User: The target is a DUF2203 domain-containing protein from an Acidobacteriota bacterium: MADSAAADKKRFTYDEAVRLLPEVRRITDAAYRAVDSASAEASTTEQAQAQVEALVTRWAQDVMALGLEVKGLWLVDFDSGSGYYCWQYPEEGLQFFHTYEEGFRGRTRIH

The starting antibody Fv, numbered sequentially along each chain, is: VH: EVQLQQSGPELVKPGASVKISCKASGYLQYFPVTNWMKQSPEKSLEWIGEINVRRGITTDNQKFKAKATLTVDKSSSTAYMQLKSLTSEDSAVYYCARDLGFYWGQGTSVTVSS VL: DIVLTQSPASLAVSLGQRATISCRASESVTDGDQSYLQWYQQKPGQPPKVLIYAASKLASGVPARFSGSGSGTDFSLNIHPVEEDDIAMYFCQQGFHGEVTFGGGTKLEIK

In silico complex, binder last:
Amino acid sequence: MADSAAADKKRFTYDEAVRLLPEVRRITDAAYRAVDSASAEASTTEQAQAQVEALVTRWAQDVMALGLEVKGLWLVDFDSGSGYYCWQYPEEGLQFFHTYEEGFRGRTRIH
Amino acid sequence: EVQLQQSGPELVKPGASVKISCKASGYLQYFPVTNWMKQSPEKSLEWIGEINVRRGITTDNQKFKAKATLTVDKSSSTAYMQLKSLTSEDSAVYYCARDLGFYWGQGTSVTVSS
Amino acid sequence: DIVLTQSPASLAVSLGQRATISCRASESVTDGDQSYLQWYQQKPGQPPKVLIYAASKLASGVPARFSGSGSGTDFSLNIHPVEEDDIAMYFCQQGFHGEVTFGGGTKLEIK
Repeated sequence: MADSAAADKKRFTYDEAVRLLPEVRRITDAAYRAVDSASAEASTTEQAQAQVEALVTRWAQDVMALGLEVKGLWLVDFDSGSGYYCWQYPEEGLQFFHTYEEGFRGRTRIH
Repeated sequence: EVQLQQSGPELVKPGASVKISCKASGYLQYFPVTNWMKQSPEKSLEWIGEINVRRGITTDNQKFKAKATLTVDKSSSTAYMQLKSLTSEDSAVYYCARDLGFYWGQGTSVTVSS
Repeated sequence: DIVLTQSPASLAVSLGQRATISCRASESVTDGDQSYLQWYQQKPGQPPKVLIYAASKLASGVPARFSGSGSGTDFSLNIHPVEEDDIAMYFCQQGFHGEVTFGGGTKLEIK
């Protein structure tokens, strides 16, 4: 069951990433709201932490199953082959790019 | 538990090398970008660089390029930082962090003594 | 490198009063309305903890008595009202264009 890491590389054109973004946004919005509800409804701090951990884990796994990378909580990267198209919930669209070297903090607007 | 666990403190002689580890647990293992920071005894913080533990790609602060080497074990989501040719100027606490600085390891104290 | 200059280096404030910490950048760290500036609190023997991100957004679990403001090169952290738990070091940090620098820190004490 061990696949080569090189055999499963996902790379996206801008158009492909834009097409996938609605699904990424839907998954992320659902997870964001579930985490907010779990925090508000938990009867103990330990219960809240356990529920949040499970929800964030599932979100990260769901995003990665689409061939994407997570950079942090609610932060998703689409590998273009020369850098990343990056999206941070709840941004309206896919408006930012950064090189592999610059990272999220060095992202610039796509014009 | 959700945390970044760093290797323990190091007491070493000048000219030696050390290798510090940083292992993610919980959902932090899905956030592959690990930053490294140095905090000197005078409480200054300096960024050393970052490494993506899944891809192995680094971005280094030029100031530390000859001093620090960042590596990964992709299978364990563990980042490493090796410090070479240690001097008393390298005595500091070293931190790893993920999620744009929202999660930090507990720190690793390195003391270089003659 | 973008140099961050914090002032004051040390600040003593009475309980219940306002503490204001300044961070000035040698170059702008703002692109449009996005500011790449964070504020951290660090207590003795502990790693830094994010208080404010994107110059003005409160990190999860941080009390509302912390606030951030500013853009471009001039930023401020405000604590009001100051409580005993706020005795700590405070740092600003920027990550504009993929490189990270920190301010020199400000020690907050209760007088």

Reply: All structures here are modelled, and all effects on binding are predicted from them rather than measured.

User: What do heavy-chain G26D and Y27S do with light-chain V100Y?

Reply: Heavy-chain Gly26 grazes target Glu53, Tyr27 rests against Glu53 and Val56, and light-chain Val100 meets target Arg105. The variant ranks far worse than the start, our baseline. It cannot be placed reliably, so contacts offer no explanation.

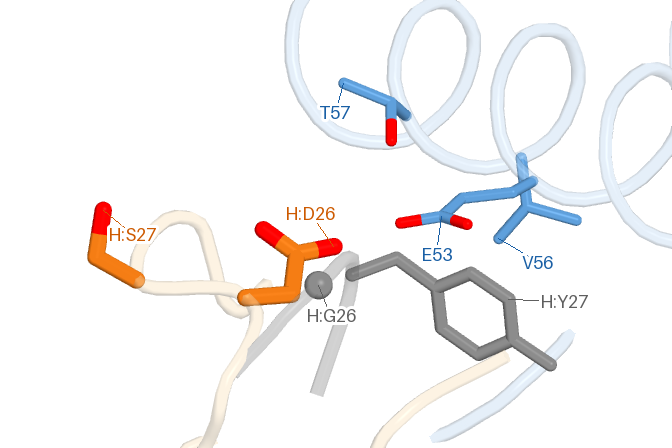
Heavy-chain Y27S and G26D overlaid on the earlier pose near target Glu53 and Val56, with old side chains gray, new ones orange and the target blue. These views use one predicted model apiece and draw its polar contacts as dashes; the discussion ignores those that don't recur across predictions.

User: And heavy-chain Y27L with Y30H?

Reply: Tyr27 touches target Glu53 and Val56, while Tyr30 lies along the target's helical Thr57, Ala60 and Met64 and hydrogen-bonds to Gln61. This pair comes out far behind. No dependable pose emerges, though one or both tyrosines may help anchor the loop.

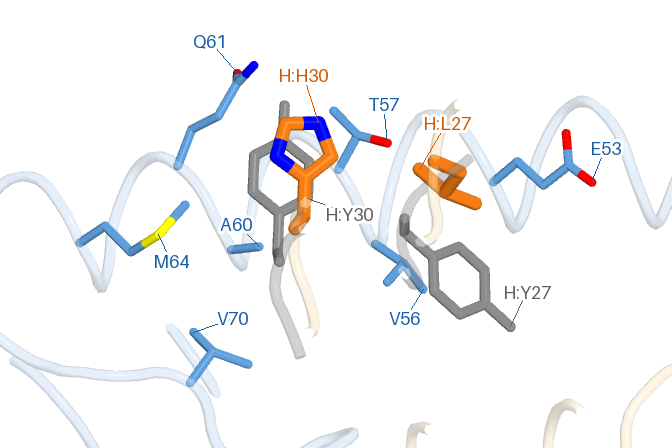
Heavy-chain Y27L and Y30H beside target Val56, Ala60 and Met64.

User: What about heavy-chain P32S?

Reply: Pro32, in CDR-H1, only brushes target Val70. Serine ranks far better and becomes the baseline. It hydrogen-bonds backbone to backbone with Val70, probably because it has the amide hydrogen that proline lacks for pairing with this strand. Elsewhere, heavy-chain contacts form with target Gly103 and Phe104, while some light-chain contacts disappear.

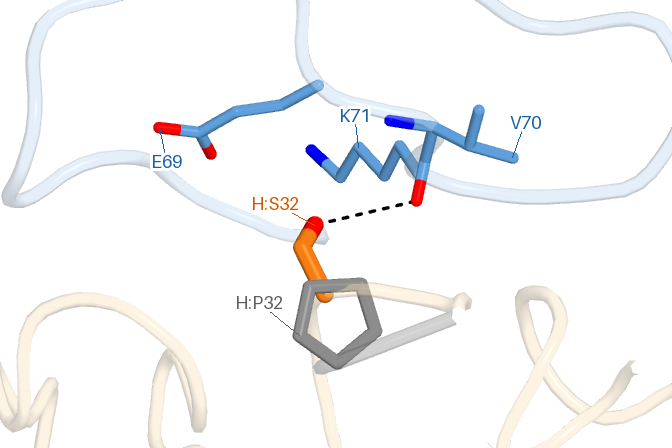
Heavy-chain P32S beside target Glu69, Val70 and Lys71.

User: How do heavy-chain R54K and R55K fare with light-chain G95E?

Reply: Arg54 contacts target Met64, Leu68 and Glu69, Arg55 forms salt bridges with target Glu69 and Asp79, and Gly95 bonds to target Gly106's backbone. The step comes out ahead, and all three changes carry forward. Lys54 retains Glu69, Lys55 keeps the bridges and adds target Tyr84, and Glu95 pairs with target Arg105. That added charge pairing may help, but no change is isolated.

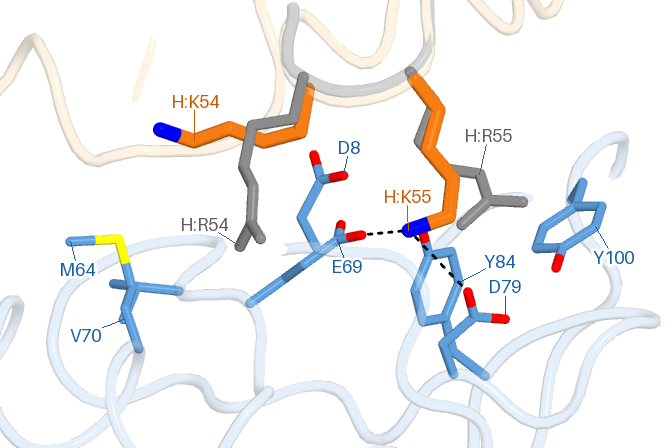
Heavy-chain R54K and R55K near target Glu69, Asp79 and Tyr84.

User: What about heavy-chain K55F with light-chain E95Y and F96D?

Reply: Lys55 bridges to target Glu69 and Asp79, and Glu95 to target Arg105, which light-chain Phe96 skims. The prediction puts this far behind. Phe55 touches target Lys9 and Glu69, Tyr95 leans on Arg105, and Asp96 stays peripheral. Trading salt bridges for neutral rings is the likely cost.

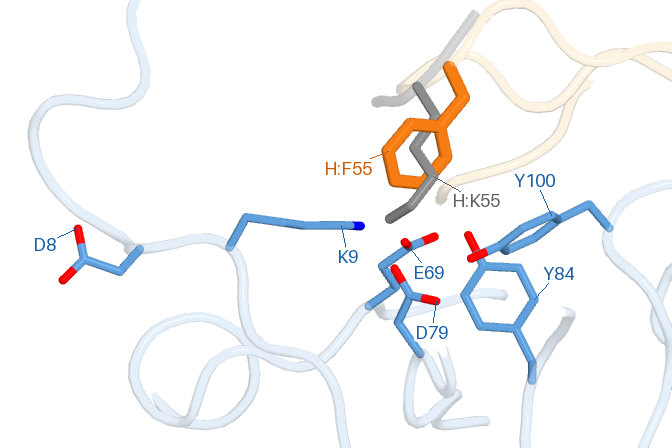
Heavy-chain K55F near target Lys9, Glu69 and Asp79.

User: And heavy-chain F31S alone?

Reply: Phe31 covers the target from Val70 through Leu73. Serine ranks far worse. It hydrogen-bonds to target Lys71's backbone, apparently a poor substitute for the surface a ring buries.

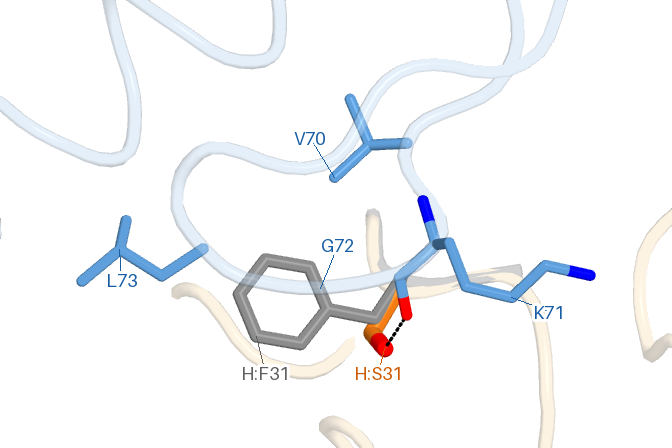
Heavy-chain F31S against target Val70 through Leu73.

User: What happens with heavy-chain F31Y, I57K and T59V?

Reply: Phe31 covers that same stretch, Ile57 touches target Tyr100, and Thr59 hydrogen-bonds to the backbone of target Tyr100 and Glu101. This variant comes out behind. Tyr31 retains only Val70 and Gly72, Lys57 still meets Tyr100, and Val59 touches Glu101 without hydrogen bonds. Reduced ring contact or the missing threonine hydroxyl could be responsible.

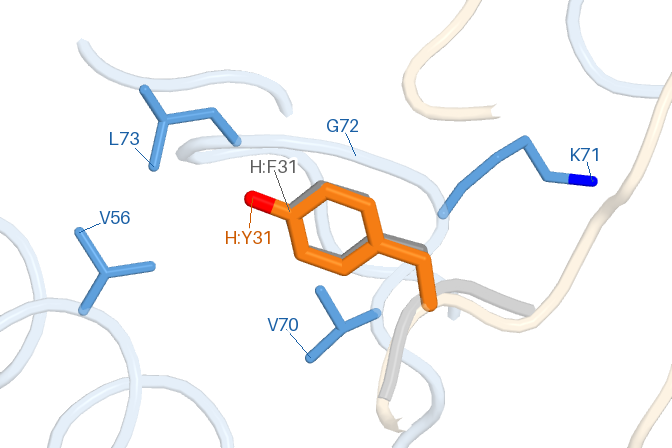
Heavy-chain F31Y near target Val70, Gly72 and Leu73.

User: How about heavy-chain Y30F with light-chain F96L?

Reply: Tyr30 lies on the target helix, bonded to Gln61, and light-chain Phe96 skims target Arg105. The result is about level, so the baseline stays. Phe30 keeps the helix packing without the bond, and Leu96 remains marginal, suggesting that Tyr30's ring matters more than its hydroxyl.

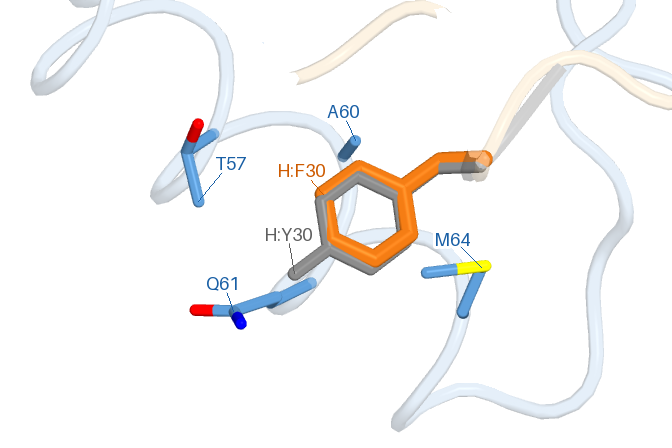
Heavy-chain Y30F beside target Thr57, Ala60, Gln61 and Met64.

User: And heavy-chain N52R with light-chain E95K?

Reply: Asn52 hydrogen-bonds to target Glu69 and Tyr84, and Glu95 pairs with target Arg105. Together the changes rank far worse. Arg52 gains salt bridges to target Glu69 and Asp77 but sits close to target Lys71, while Lys95 exchanges Arg105 for target Phe104 and Gly106. Repulsion between positive charges may outweigh the gains.

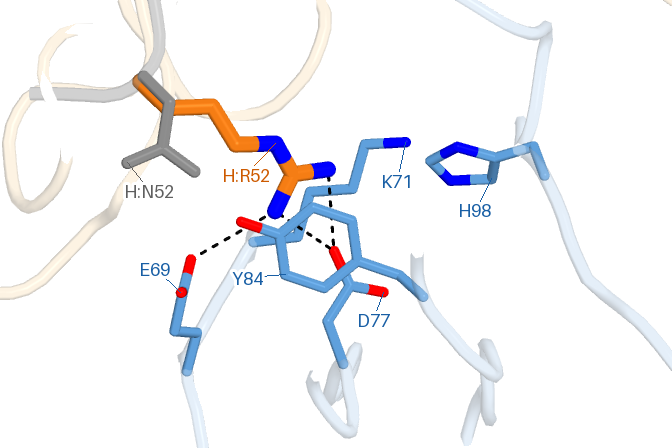
Heavy-chain N52R among target Glu69, Lys71, Asp77 and Tyr84.

User: What do heavy-chain F31W and L100R do?

Reply: Phe31 spans target Val70 through Leu73, and Leu100 sits against target Leu75 and Phe104. They roughly tie with the baseline, which is kept. Trp31 additionally reaches target Val56 and Trp59, and Arg100 preserves leucine's partners. A larger ring and a long charged side chain seem tolerated, at least together.

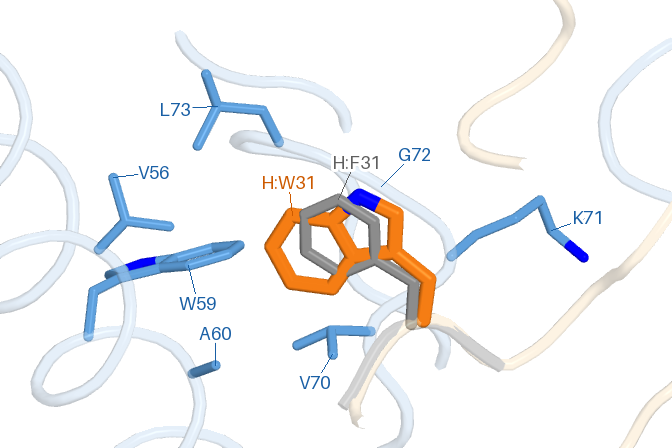
Heavy-chain F31W near target Val56, Trp59, Val70 and Leu73.

User: What about heavy-chain D99S and F102H?

Reply: In CDR-H3, Asp99 touches target Gly72 and bonds to Leu73's backbone, while Phe102 has no lasting partner. This step ranks better and becomes the baseline. Ser99 keeps those contacts and His102 stays free, so local contacts don't explain the gain. The light chain may contribute: it picks up target Phe96, Phe104 and Arg109, although its Glu95 loses the Arg105 salt bridge.

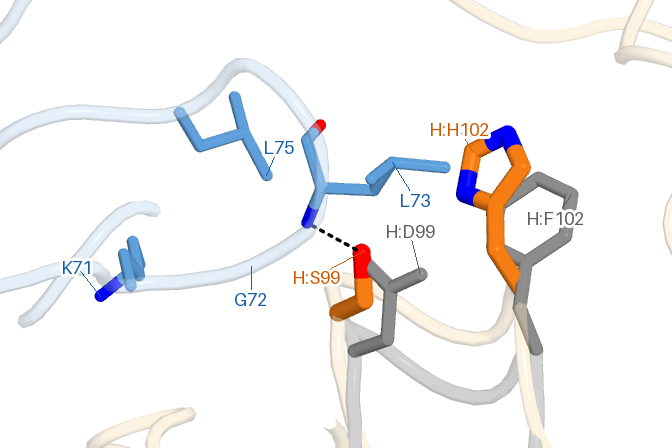
Heavy-chain D99S and F102H with target Gly72 and Leu73.

User: And heavy-chain V33N and L100G with light-chain E95Q?

Reply: Val33 touches target Lys71, Leu100 meets target Leu75 and Phe104, and Glu95 now rests on Phe104 too. The combination falls behind. Asn33 keeps Lys71 and Gln95 contacts target Phe104 and Arg105, but Gly100 hardly reaches Phe104. Lost hydrophobic packing plausibly hurts, as may the loss of several recently gained light-chain contacts.

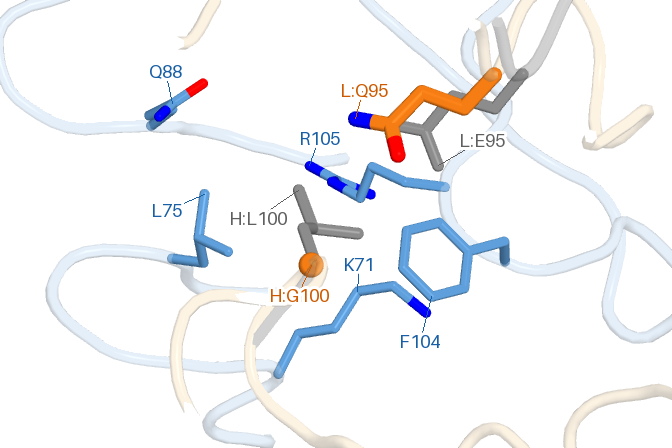
Light-chain E95Q and heavy-chain L100G near target Leu75, Phe104 and Arg105.

User: How do heavy-chain Y30R, F31T and I57V fare?

Reply: Tyr30 lines the target helix, Phe31 covers target Val70, Gly72 and Leu73, and Ile57 meets target Tyr100. They come out far behind. Arg30 keeps only target Ala60 and Met64, Thr31 makes glancing contact, and Val57 shifts to target Glu101. Removing both rings is the likeliest cause.

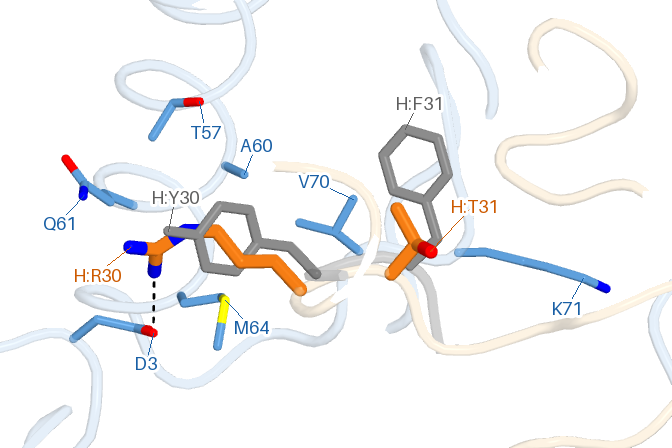
Heavy-chain Y30R and F31T near target Ala60, Met64 and Val70.

User: And heavy-chain Y30T alone?

Reply: Tyr30 contacts target Thr57, Ala60, Gln61 and Met64. Threonine ranks worse. It reaches only Met64, presumably being too short to span the helix face.

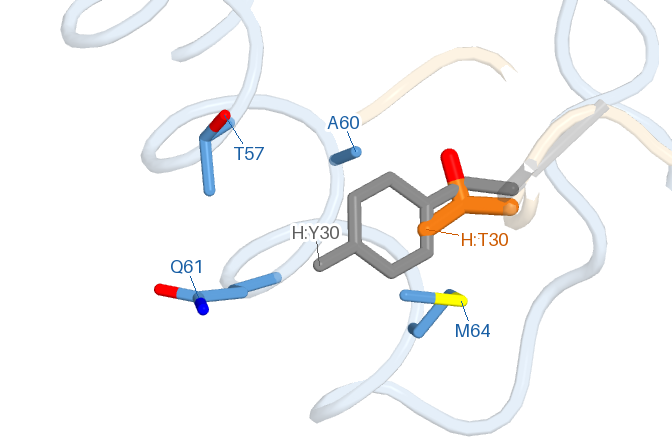
Heavy-chain Y30T beside target Thr57, Ala60, Gln61 and Met64.

User: What about heavy-chain K55H with light-chain D33Y and E95L?

Reply: Lys55 pairs with target Glu69 and Asp79, Asp33 pairs with target Arg109, and Glu95 touches target Phe104. This comes out behind in the prediction. His55 hydrogen-bonds to target Tyr84, Tyr33 leans on Arg109, and Leu95 keeps Phe104. The vanished salt bridges probably account for the drop.

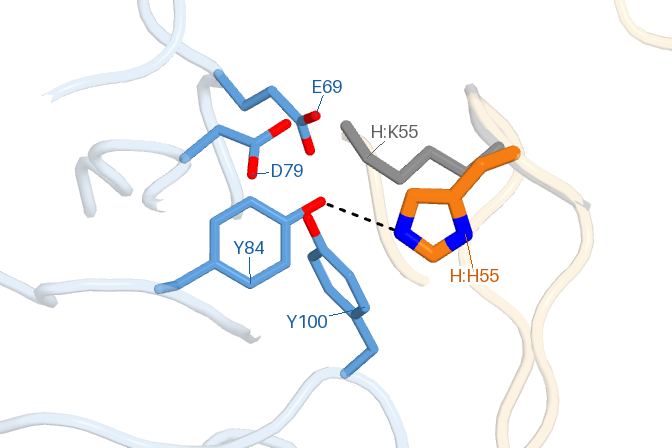
Heavy-chain K55H near target Glu69, Asp79 and Tyr84.

User: What does heavy-chain V33I do?

Reply: Val33 sits against target Lys71. The change ranks worse. Ile33 keeps that contact, but the light chain loses packing against target Phe96 and Phe104 while regaining the Arg105 salt bridge. The extra bulk may shift how the antibody sits.

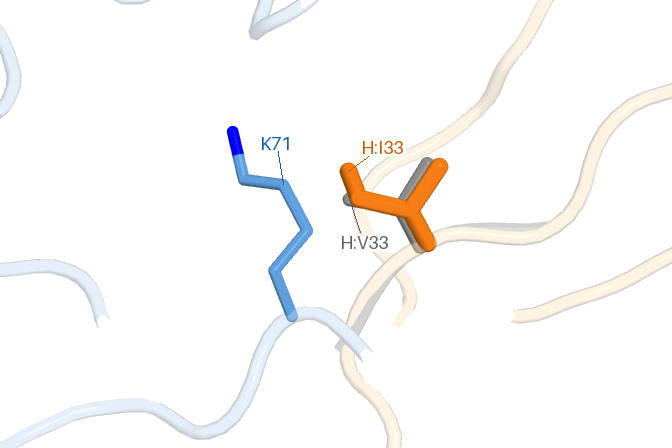
Heavy-chain V33I beside target Lys71.

User: And heavy-chain Y27G, K55A and S99N?

Reply: Tyr27 touches target Glu53 and Val56, Lys55 bridges to target Glu69 and Asp79, and Ser99 meets target Gly72 and Leu73. The variant lands far behind. Asn99 keeps serine's partners, but Gly27 only brushes the helix and Ala55 has no stable contact, making those two the likelier causes.

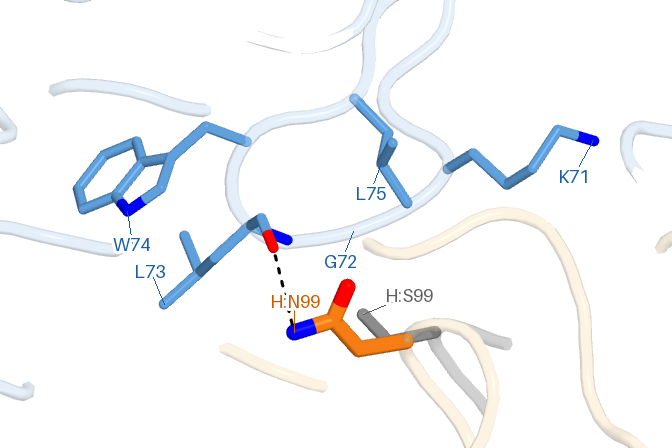
Heavy-chain S99N near target Gly72 and Leu73.

User: What about heavy-chain F31L?

Reply: Phe31 covers target Val70, Gly72 and Leu73. Leucine ranks far worse. It misses Leu73, and heavy-chain Ser99 slips off Gly72. Hydrophobicity alone appears insufficient where a broad, flat ring can lie over the target's backbone.

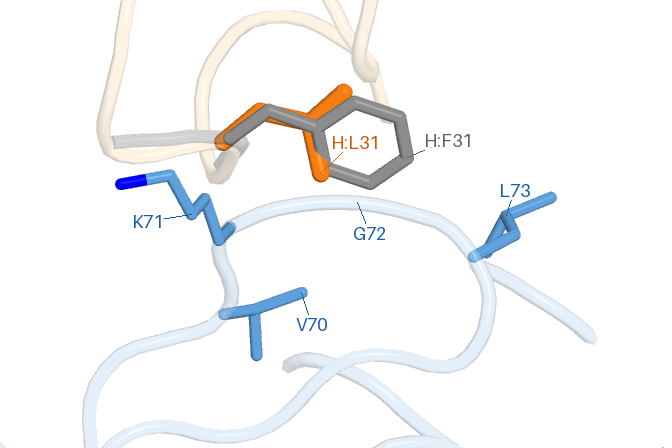
Heavy-chain F31L against target Val70 through Leu73.

User: Which design ranks best overall?

Reply: The one carrying heavy-chain P32S, R54K, R55K, D99S and F102H with light-chain G95E, which comes out far ahead of the start with a confidently predicted interface: VH: EVQLQQSGPELVKPGASVKISCKASGYLQYFSVTNWMKQSPEKSLEWIGEINVKKGITTDNQKFKAKATLTVDKSSSTAYMQLKSLTSEDSAVYYCARSLGHYWGQGTSVTVSS VL: DIVLTQSPASLAVSLGQRATISCRASESVTDGDQSYLQWYQQKPGQPPKVLIYAASKLASGVPARFSGSGSGTDFSLNIHPVEEDDIAMYFCQQEFHGEVTFGGGTKLEIK

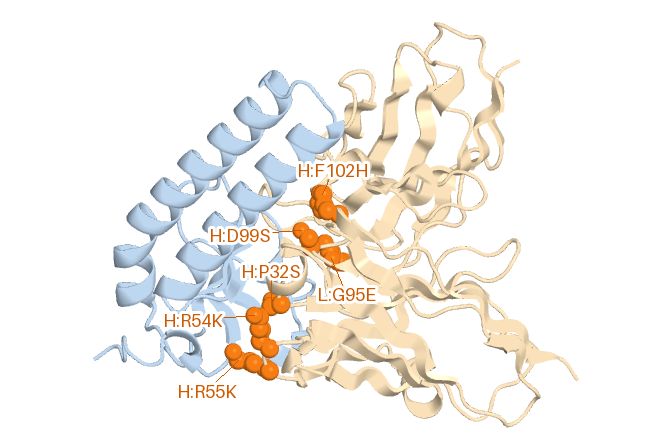
The final complex, with the target pale blue, the binder pale orange and side chains that differ from the start as orange spheres.

User: What does this target want from a binder?

Reply: The predictions favor a heavy-chain CDR-H1 that pairs with the backbone of target Val70, as Ser32 does, and presents aromatic rings: phenylalanine or perhaps tryptophan at 31, tyrosine or phenylalanine at 30, and probably tyrosine at 27. Valine suits heavy-chain 33 better than isoleucine.

Less certainly, because these changes come in groups, they favor heavy-chain Lys55 facing target Glu69 and Asp79, a neutral hydrogen-bonding residue at heavy-chain 52, and a long side chain at heavy-chain 100 against target Leu75 and Phe104. Acidic residues at light-chain 33 and 95 seem to suit the target's arginine-rich loop.

They argue against proline at heavy-chain 32, non-aromatic residues at heavy-chain 30 or 31, removing the charge at heavy-chain 55, and adding positive charge beside target Lys71.